The target is a quercetin dioxygenase-like cupin family protein from Lonepinella, possibly a single domain of it. Its site spans beta strands and neighbouring loops, mixing hydrophobic side chains with histidines and basic residues.

Target sequence: MKKVLSLLAITTFALAHQAIAQESSPTTVKIETGTQAGKVLTEKGRVFVNQSGTVVHGFFKAGDKMKRHNHDGYELFFTVLKGKANIVLDDKETHPINAGEILYFNGKHFINADFPEETEVLISLIKE

Starting antibody Fv: VH: EVQLVESGGGLVQPGGSLRLSCEASEILLRDYFMNWVRQAPGKGLEWVSIILISGGSYYADSVKGRFTISRDNSKNTMYLQMNSLRAEDTAVYYCARQDVTDELQFWGQGTLVTVSS VL: QSVLTQPPSVSAAPGQKVTISCSGSSSIIGSYGVSWYQQLPGTAPKLLIYDNKRTSSGIPDRFSGSKSGTSATLGITGLQTGDEADYYCGTEDIFTFTYVFGGGTKLTVL

This is the structural model for those sequences.
């Protein structure tokens, strides 16, 4: 059958390619360090992802907002690196967070936020 | 070559349930964010759900509370449990692998779900 | 509303150039990458462009992408009859882990 033969050929090529070239295209950020123990992460967006969680490096312009949402099953560490975040939990609990500060909350709670100035954040989602 | 194969579509009455499957080859689903995207006949693409590598799940507002995404790593298979189905859930359902830069890089060929009395 | 807006259709003759726009709010388009998908009739979508301007593997360089402010643009030069398809922009809200597509644009090659 043409489909079966095509699948086998593609599968064999891909497996050989990955084994030989150490090449992968996962959604995870695979941090290749070579001979070094660490890597400096400078990109915006999801900078680390694995089975234990996700780390997001975020940027906001003055006046930006983060819409209401939650992250059930995670512990959240919301760090402001530069600027300021006005965080609201469950529509009522307000936390102004300045540069150098971290807000912890369980992901069952709903968050929304506004950013009165240009703000850089690091958000860690740690699986419970 | 990465392949994603959806199955489990069919005809179901309103209020019924179906479970869709997406089986992967050449990759381990546990290493990727995986998505369901649907397309009603003659309509555009609508994102439905995502499951993260860590197992967290997120949903479009139109399906929250009715649909559940899950993954069985031992079978290398992702699922979409669809309950309380409605006529507007009629669509081709695609599974899609999300790459690190948030794009949906690989897509299956889709499975048709028809919700009709 | 975080809806991505695309023109419903565009058309051009073979060999010509066309652009397809995608606009949304600054919180959706202005901050993070936009992807473009091609859907040929009766087939699954295929990634063309990601991160605003990066071409997916195997996609000819006559497909290009750009973003300015709250608008993203897909460009196609040297149009071929095989380019007749539906085209979608899409982006993720990396904080809420939700994804959104534009309404789609039907390209007709005359």
């Amino acid at each position: 059958m043409k489909k079966v033969l095509s699948l086998l050929a593609i599968t064999t090529f891909a497996l050989a390619h990955q084994a030989i070239a150490q090449e992968s295209s996962p959604t995870t950020v695979k941090i290749e360090t070579g001979t070094q123990a660490g890597k400096v992460l400078t990109e915006k967006g999801r900078v680390f992802v694995n089975q234990s969680g996700t780390v997001v490096h975020g940027f906001f312009k003055a006046g930006d907002k983060m819409k209401r949402h939650n992250h059930d099953g995670y512990e959240l560490f919301f760090t402001v690196l530069k600027g300021k975040a006005n965080i609201v939990l469950d529509d009522k609990e307000t936390h102004p967070i300045n540069a150098g500060e971290i807000l912890y909350f369980n992901g069952k709670h709903f968050i929304n936020a506004d950013f009165p100035e240009e703000t850089e954040v690091l958000i860690s989602l740690i699986k419970e | 070559e990465v392949q994603l194969v959806e199955s489990g579509g069919g005809l179901v009455q309103p209020g019924g349930s179906l479970r869709l499957s997406c089986e992967a080859s050449e990759i381990l689903l546990r290493d990727y964010f995986m998505n369901w995207v649907r397309q009603a006949p003659g309509k555009g693409l609508e994102w439905v759900s995502i499951i993260l590598i860590s197992g967290g799940s997120y949903y479009a507002d139109s399906v929250k509370g009715r649909f559940t995404i899950s993954r069985d790593n031992s079978k290398n298979t992702m699922y979409l449990q669809m309950n309380s189905l409605r006529a507007e859930d009629t669509a081709v359902y695609y599974c899609a692998r999300q790459d690190v830069t948030d794009e949906l890089q690989f897509w299956g060929q889709g499975t048709l779900v028809t919700v009709s009395s | 509303q975080s809806v991505l807006t695309q023109p419903p259709s565009v058309s051009a003759a073979p060999g010509q150039k066309v652009t397809i726009s995608c606009s949304g709010s600054s919180s959706i388009i202005g901050s993070y990458g936009v992807s473009w998908y091609q859907q040929l009739p009766g087939t699954a979508p295929k990634l063309l462009i990601y991160d605003n301007k990066r071409t997916s593997s195997g996609i000819p360089d006559r497909f290009s992408g750009s973003k300015s402010g709250t608008s993203a643009t897909l460009g196609i030069t040297g149009l071929q009859t095989g380019d007749e398809a539906d085209y979608y922009c899409g982006t993720e809200d990396i904080f809420t882990f939700t994804y959104v597509f534009g309404g789609g644009t039907k390209l007709t090659v005359l």

The prefixes H: and L: mark the antibody's heavy and light chains, each numbered sequentially; unprefixed residues are the target's. All structures and outcomes are computed, and none has been tested experimentally. Each variant is built on, and compared with, the best design so far.

## Variant 1

The edits are leucine in place of H:Gln98, glycine of L:Ser31, phenylalanine of L:Tyr32 and proline of L:Ile94. The first two old residues graze Arg46 and Lys44 respectively; L:Tyr32 rests on Lys44, and L:Ile94 on Gly45 and Val56. Which way does predicted affinity move?

Result: Sharply downward. No reliable pose emerges, and no single edit can be blamed.

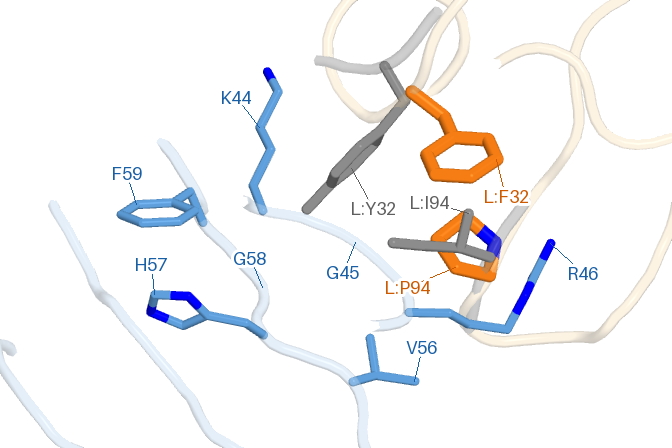
Phenylalanine at L:32 and proline at L:94, overlaid on the earlier pose near Lys44 and Val56, with old side chains gray, new ones orange and target residues blue. These views use one predicted model apiece and draw its polar contacts as dashes; some don't hold up in repeat predictions, and the text doesn't count them.

## Variant 2

Tryptophan goes in place of H:Ile53, lysine of H:Arg97, valine of L:Ile94 and serine of L:Thr96. H:Ile53 lies against Thr28 and Val49–Gln51, L:Ile94 against Gly45 and Val56, and L:Thr96 against Lys67 and His69; H:Arg97 lacks steady contact. Predicted recognition suffers: true?

Result: True, severely. The placement becomes uncertain; tryptophan may be too bulky here.

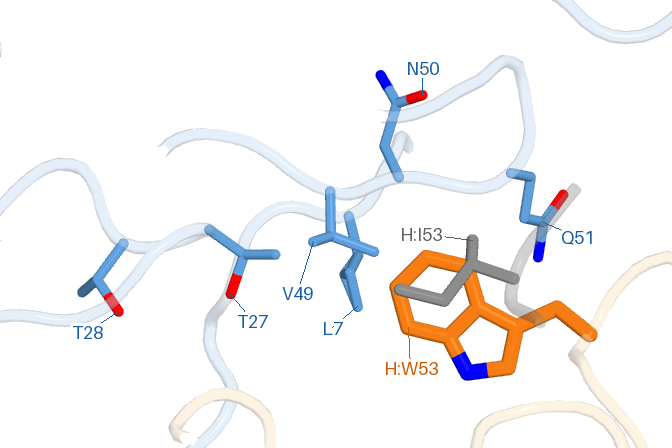
Tryptophan at H:53 near Thr28, Val49 and Gln51.

## Variant 3

Asparagine goes in place of both H:Gln98 and L:Glu92, glutamate of H:Asp99, and threonine of L:Tyr32. H:Gln98 brushes Arg46, L:Glu92 salt-bridges it, L:Tyr32 touches Lys44, and H:Asp99 has no regular partner. Is modelled complex formation favoured or disfavoured?

Result: Strongly disfavoured, with no dependable pose. Removing the charge opposite Arg46 plausibly contributes.

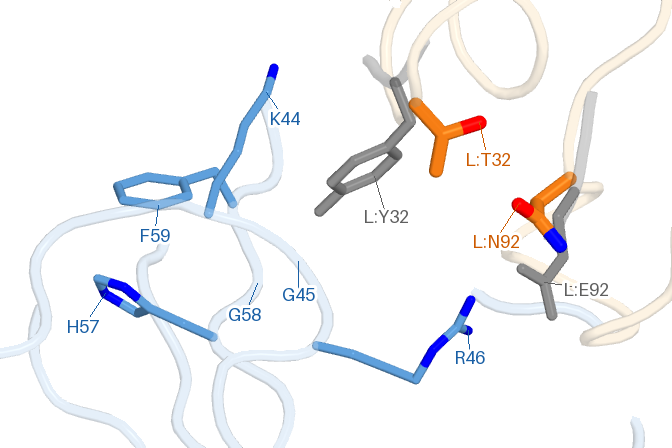
Overlay of threonine at L:32 and asparagine at L:92 near Lys44 and Arg46.

## Variant 4

Isoleucine goes in place of H:Phe33, which covers Arg46 and Val49, and serine in place of L:Phe95. That ring nestles among Val56, Gly58, Phe60, Met66 and Ile123, while its backbone hydrogen-bonds to His69 and His71. Where does predicted affinity go?

Result: Far downward, leaving no convincing pose. Serine probably cannot fill the hydrophobic pocket, though its effect is not isolated.

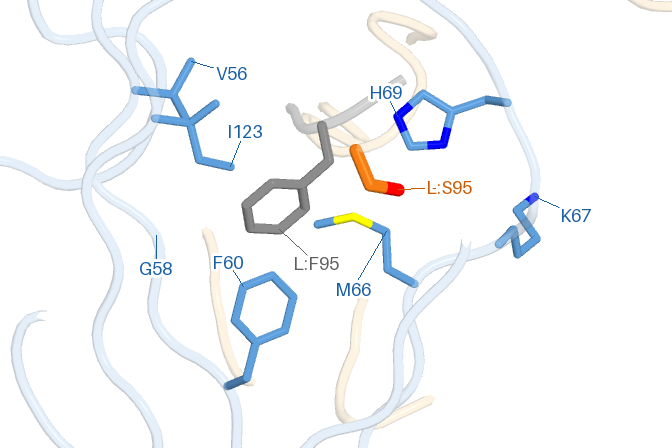
Serine at L:95 near Val56, Phe60, Met66 and Ile123.

## Variant 5

Serine goes in place of H:Tyr32 (on Pro26) and H:Ile53 (on Thr28 and Val49–Gln51). Tyrosine goes in place of L:Ser31 (grazing Lys44) and L:Phe97 (on Arg46, Thr54, His71 and Leu125). Predicted recognition is impaired: true?

Result: True, greatly. In a shifted pose, H:Ser32 loses contact, H:Ser53 hydrogen-bonds to Asn50's backbone, and L:Tyr97 keeps only His71. L:Tyr31 reaches Phe59, Phe60 and Asp64, apparently too little to offset the lost packing.

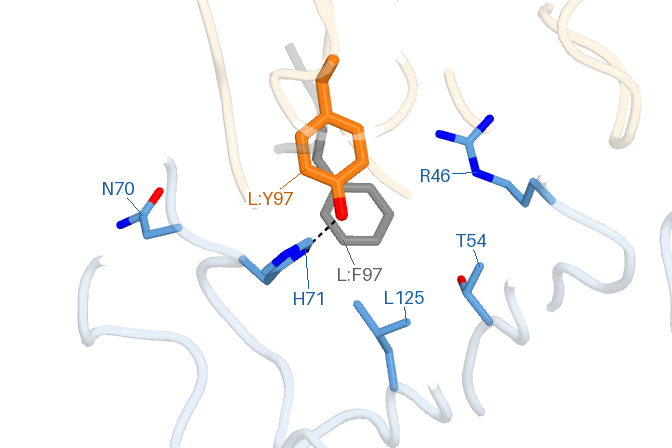
Tyrosine at L:97 near Arg46, His71 and Leu125.

## Variant 6

Does glutamate in place of H:Gln98, which only skims Arg46, favour or disfavour the modelled complex?

Result: It strongly disfavours it, and no pose is trustworthy. An acid near arginine looks attractive, so the contacts do not explain this.

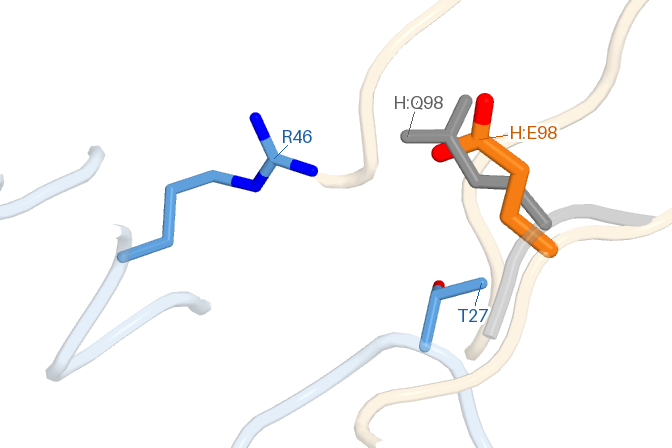
Overlay of glutamate at H:98 near Thr27 and Arg46.

## Variant 7

Which direction does predicted affinity take with asparagine in place of L:Thr96, which leans on Lys67 and His69?

Result: Steeply downward, without a settled pose. Threonine's compact, branched shape may support this packing or the loop carrying L:Phe95.

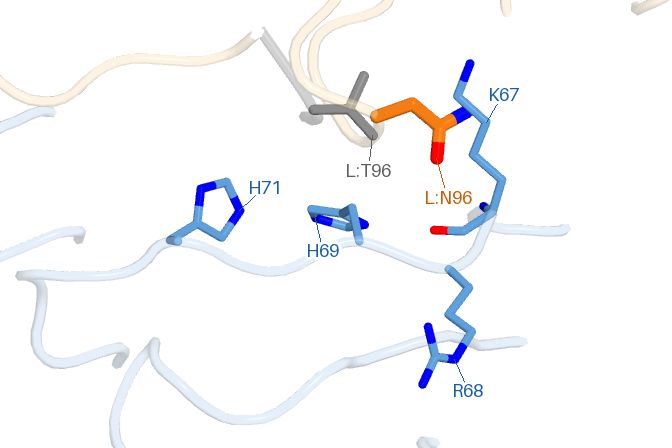
Overlay of asparagine at L:96 near Lys67 and His69.

## Variant 8

Isoleucine in place of H:Asp31, which lightly touches Pro26–Thr28, impairs predicted recognition. True?

Result: True, markedly. No clear pose remains, which such faint contacts cannot account for.

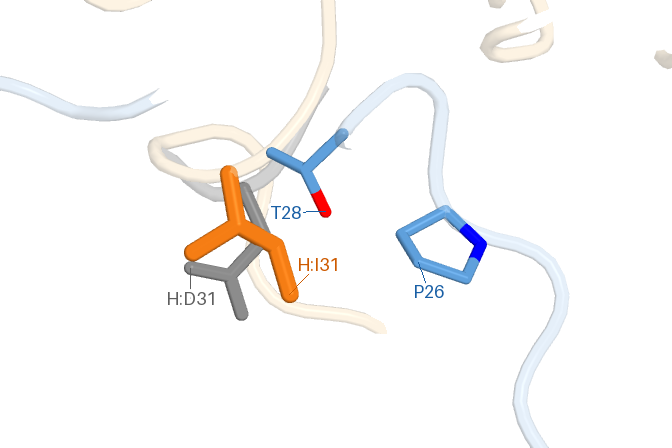
Overlay of isoleucine at H:31 near Pro26 and Thr28.

## Variant 9

Is the modelled complex favoured or disfavoured by asparagine in place of L:Gly30, which has no lasting contact?

Result: Favoured, making this the best design so far. L:Asn30's backbone hydrogen-bonds to Lys44, and H:Ile53 gains Thr27. Asparagine, less flexible than glycine, may steady the loop.

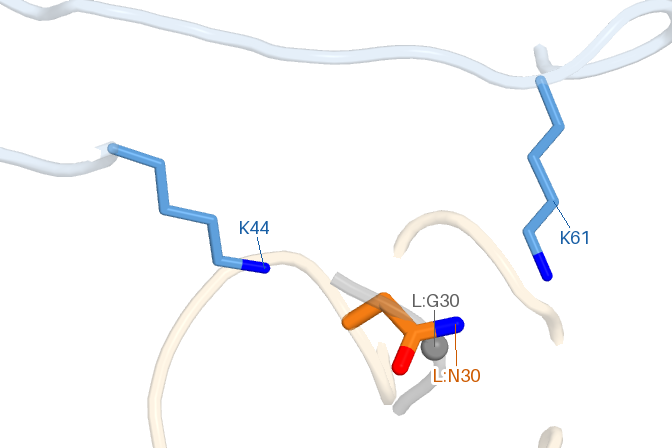
Overlay of glycine and asparagine at L:30 near Lys44 and Lys61.

## Variant 10

Threonine goes in place of H:Phe33, valine of L:Arg54, histidine of L:Ser57 and tyrosine of L:Thr98. H:Phe33 now contacts Thr27, Arg46 and Val49, L:Thr98 grazes Lys67, and the others lack steady partners. How does predicted affinity move?

Result: Far downward. The pose shifts, H:Thr33 merely brushes Arg46, the other new residues find no stable contact, and L:Phe97 leaves Thr54. Lost packing at H:33 is a likely contributor.

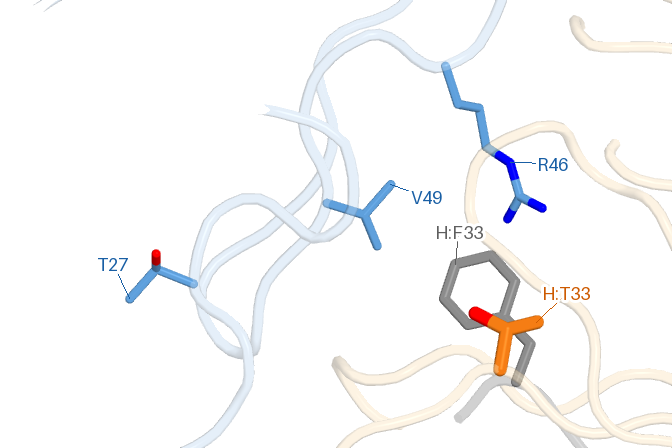
Threonine at H:33 near Thr27, Arg46 and Val49.

## Variant 11

Leucine goes in place of H:Phe33 (on Thr27, Arg46 and Val49), alanine of H:Val100 (backbone-bonded to Ser25), asparagine of L:Ser31 (grazing Lys44) and valine of L:Ile94 (on Gly45 and Val56). Predicted recognition is impaired: true?

Result: Not true; it improves, and all four edits carry forward. The binder shifts, with H:Leu33 on Arg46, H:Ala100 on Lys3 and L:Val94 keeping both partners. L:Asn31 hydrogen-bonds to the backbones of Gly45 and Phe59, while L:Phe97 gains Val56. The added bonds may help, but the credit cannot be divided.

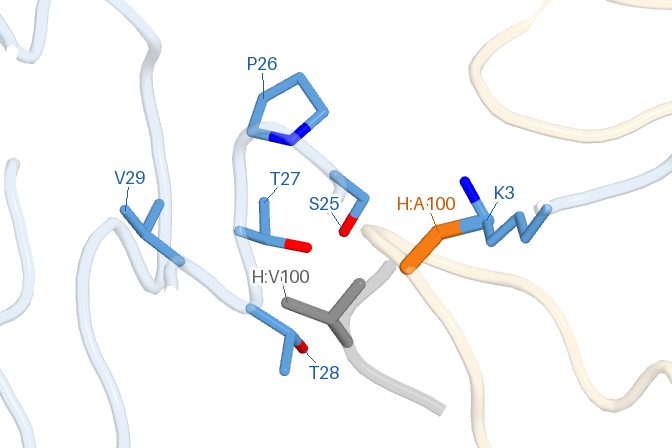
Alanine at H:100 near Lys3 and Ser25.

## Variant 12

Arginine goes in place of H:Gly55 (skimming Tyr74), tyrosine of H:Arg97 (no steady contact), proline of L:Asp93 (skimming Lys67) and threonine of L:Val94 (on Gly45 and Val56). Is the modelled complex favoured?

Result: It is strongly disfavoured. H:Arg55 grazes Lys127, L:Pro93 grazes Lys67, and H:Tyr97 stays unengaged. L:Thr94 moves to Phe60, and the L:Asn30–Lys44 and L:Asn31–Gly45 bonds break, suggesting that the light-chain loops sit less well.

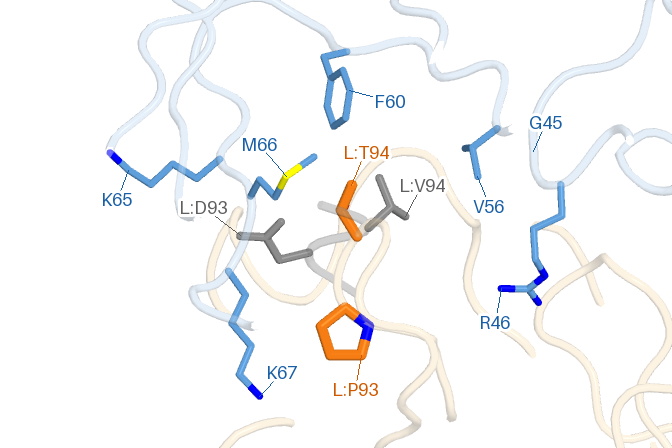
Threonine at L:94 and proline at L:93 near Val56, Phe60 and Lys67.

## Variant 13

Proline goes in place of H:Ile53 (on Val49–Gln51), and aspartate of L:Asn30 (backbone-bonded to Lys44). Which way does predicted affinity go?

Result: Upward, and both edits are kept. H:Pro53 retains its partners, L:Asp30 salt-bridges Lys61, and L:Asn31 trades its Gly45 bond for one to Lys44 as the pose shifts. Charge pairing and a stiffer heavy-chain loop may both help.

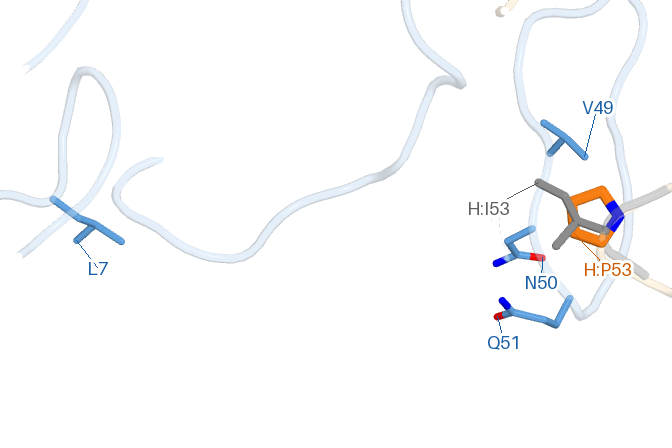
Proline at H:53 near Val49, Asn50 and Gln51.

## Variant 14

Tryptophan goes in place of H:Ser54, which touches Gln51 and hydrogen-bonds to Tyr74 and Lys127. Threonine goes in place of L:Tyr32, which covers Lys44 and Gly45 and bonds to Phe59's backbone. Predicted recognition suffers: true?

Result: True. H:Trp54 lies on Asn50 and Gln51 and keeps its backbone bond to Lys127, but loses Tyr74. L:Thr32 disengages. Either lost hydroxyl bond could matter.

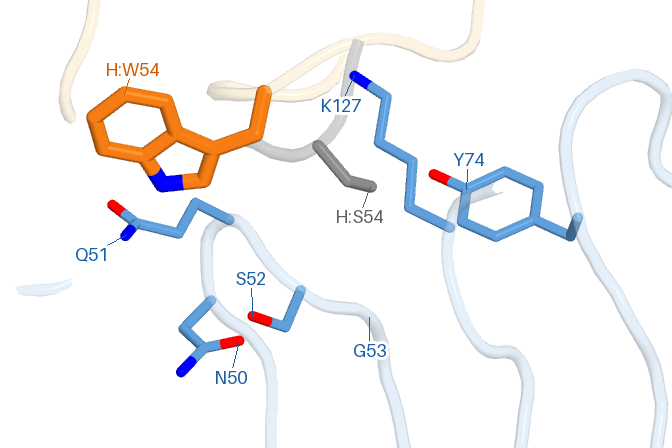
Tryptophan at H:54 near Gln51, Tyr74 and Lys127.

## Variant 15

Does tryptophan in place of H:Tyr58, which packs against and hydrogen-bonds to His71, favour the modelled complex?

Result: It disfavours it. H:Trp58 touches His71 and Tyr74 but bonds to Asn70's backbone instead, and L:Asn31 and L:Tyr32 lose Lys44. The larger ring seems to displace the binder.

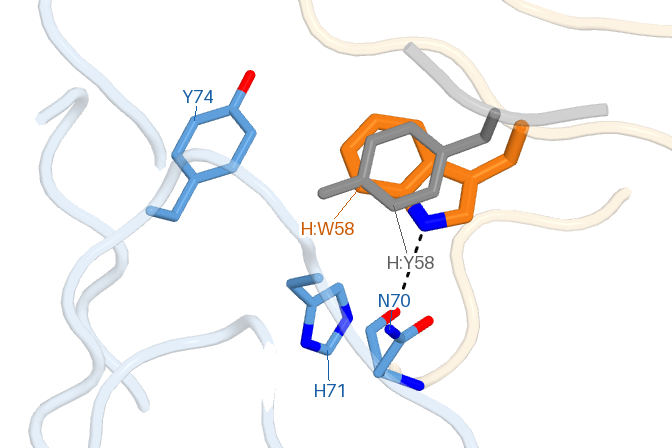
Tryptophan at H:58 near Asn70, His71 and Tyr74.

## Variant 16

Proline goes in place of H:Tyr58 (bonded to His71), tyrosine of H:Ala100 (grazing Arg46), aspartate of L:Ser26 (bonded to Lys61) and methionine of L:Val94 (on Gly45 and Val56). Where does predicted affinity move?

Result: Far downward. H:Tyr100 reaches Lys30 and L:Met94 keeps its partners, but H:Pro58 and L:Asp26 lose contact. Those lost hydrogen bonds probably contribute.

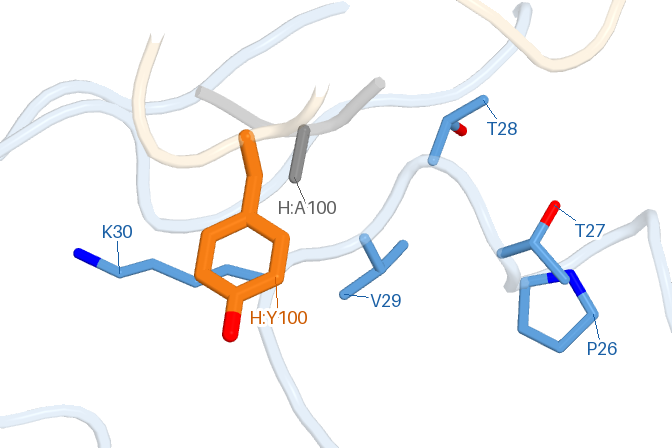
Tyrosine at H:100 near Val29 and Lys30.

## What the target wants

The best design is variant 13, carrying H:Leu33, H:Pro53, H:Ala100, L:Asp30, L:Asn31 and L:Val94. Its interface is confidently modelled, and it is predicted to bind far better than the start.

Final design: VH: EVQLVESGGGLVQPGGSLRLSCEASEILLRDYLMNWVRQAPGKGLEWVSIILPSGGSYYADSVKGRFTISRDNSKNTMYLQMNSLRAEDTAVYYCARQDATDELQFWGQGTLVTVSS VL: QSVLTQPPSVSAAPGQKVTISCSGSSSIIDNYGVSWYQQLPGTAPKLLIYDNKRTSSGIPDRFSGSKSGTSATLGITGLQTGDEADYYCGTEDVFTFTYVFGGGTKLTVL

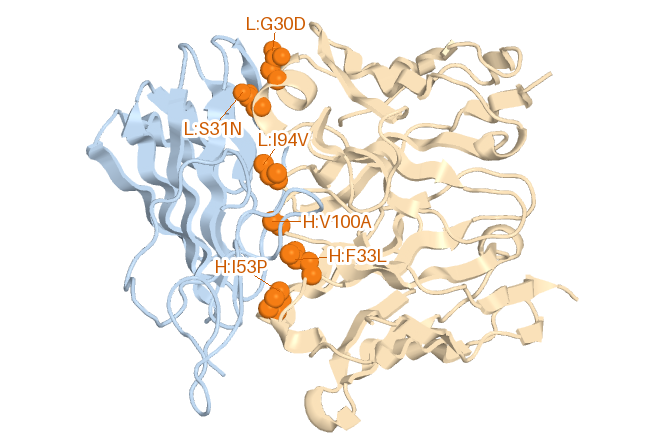
The final complex, with the target pale blue, the binder pale orange and changed side chains as orange spheres.

The predictions favour a hydrophobic centre: L:Phe95 among Val56, Phe60, Met66 and Ile123, L:Phe97 against His71 and Leu125, and valine or isoleucine at L:94. Nonpolar residues at H:33 and H:53 cover Val49.

Around this centre, they favour acids facing basic residues, with L:Glu92 at Arg46 and L:Asp30 at Lys61. Hydrogen bonds complete the rim: L:Asn31 to Lys44, L:Tyr32 to Phe59, H:Ser54 to Tyr74 and H:Tyr58 to His71.

The clearest things to avoid, each tested alone, are glutamate at H:98, isoleucine at H:31, asparagine at L:96 and tryptophan at H:58. Small polar residues at H:33, H:53 or L:95, and tryptophan at H:53 or H:54, also look unfavourable, though they appear only alongside other edits.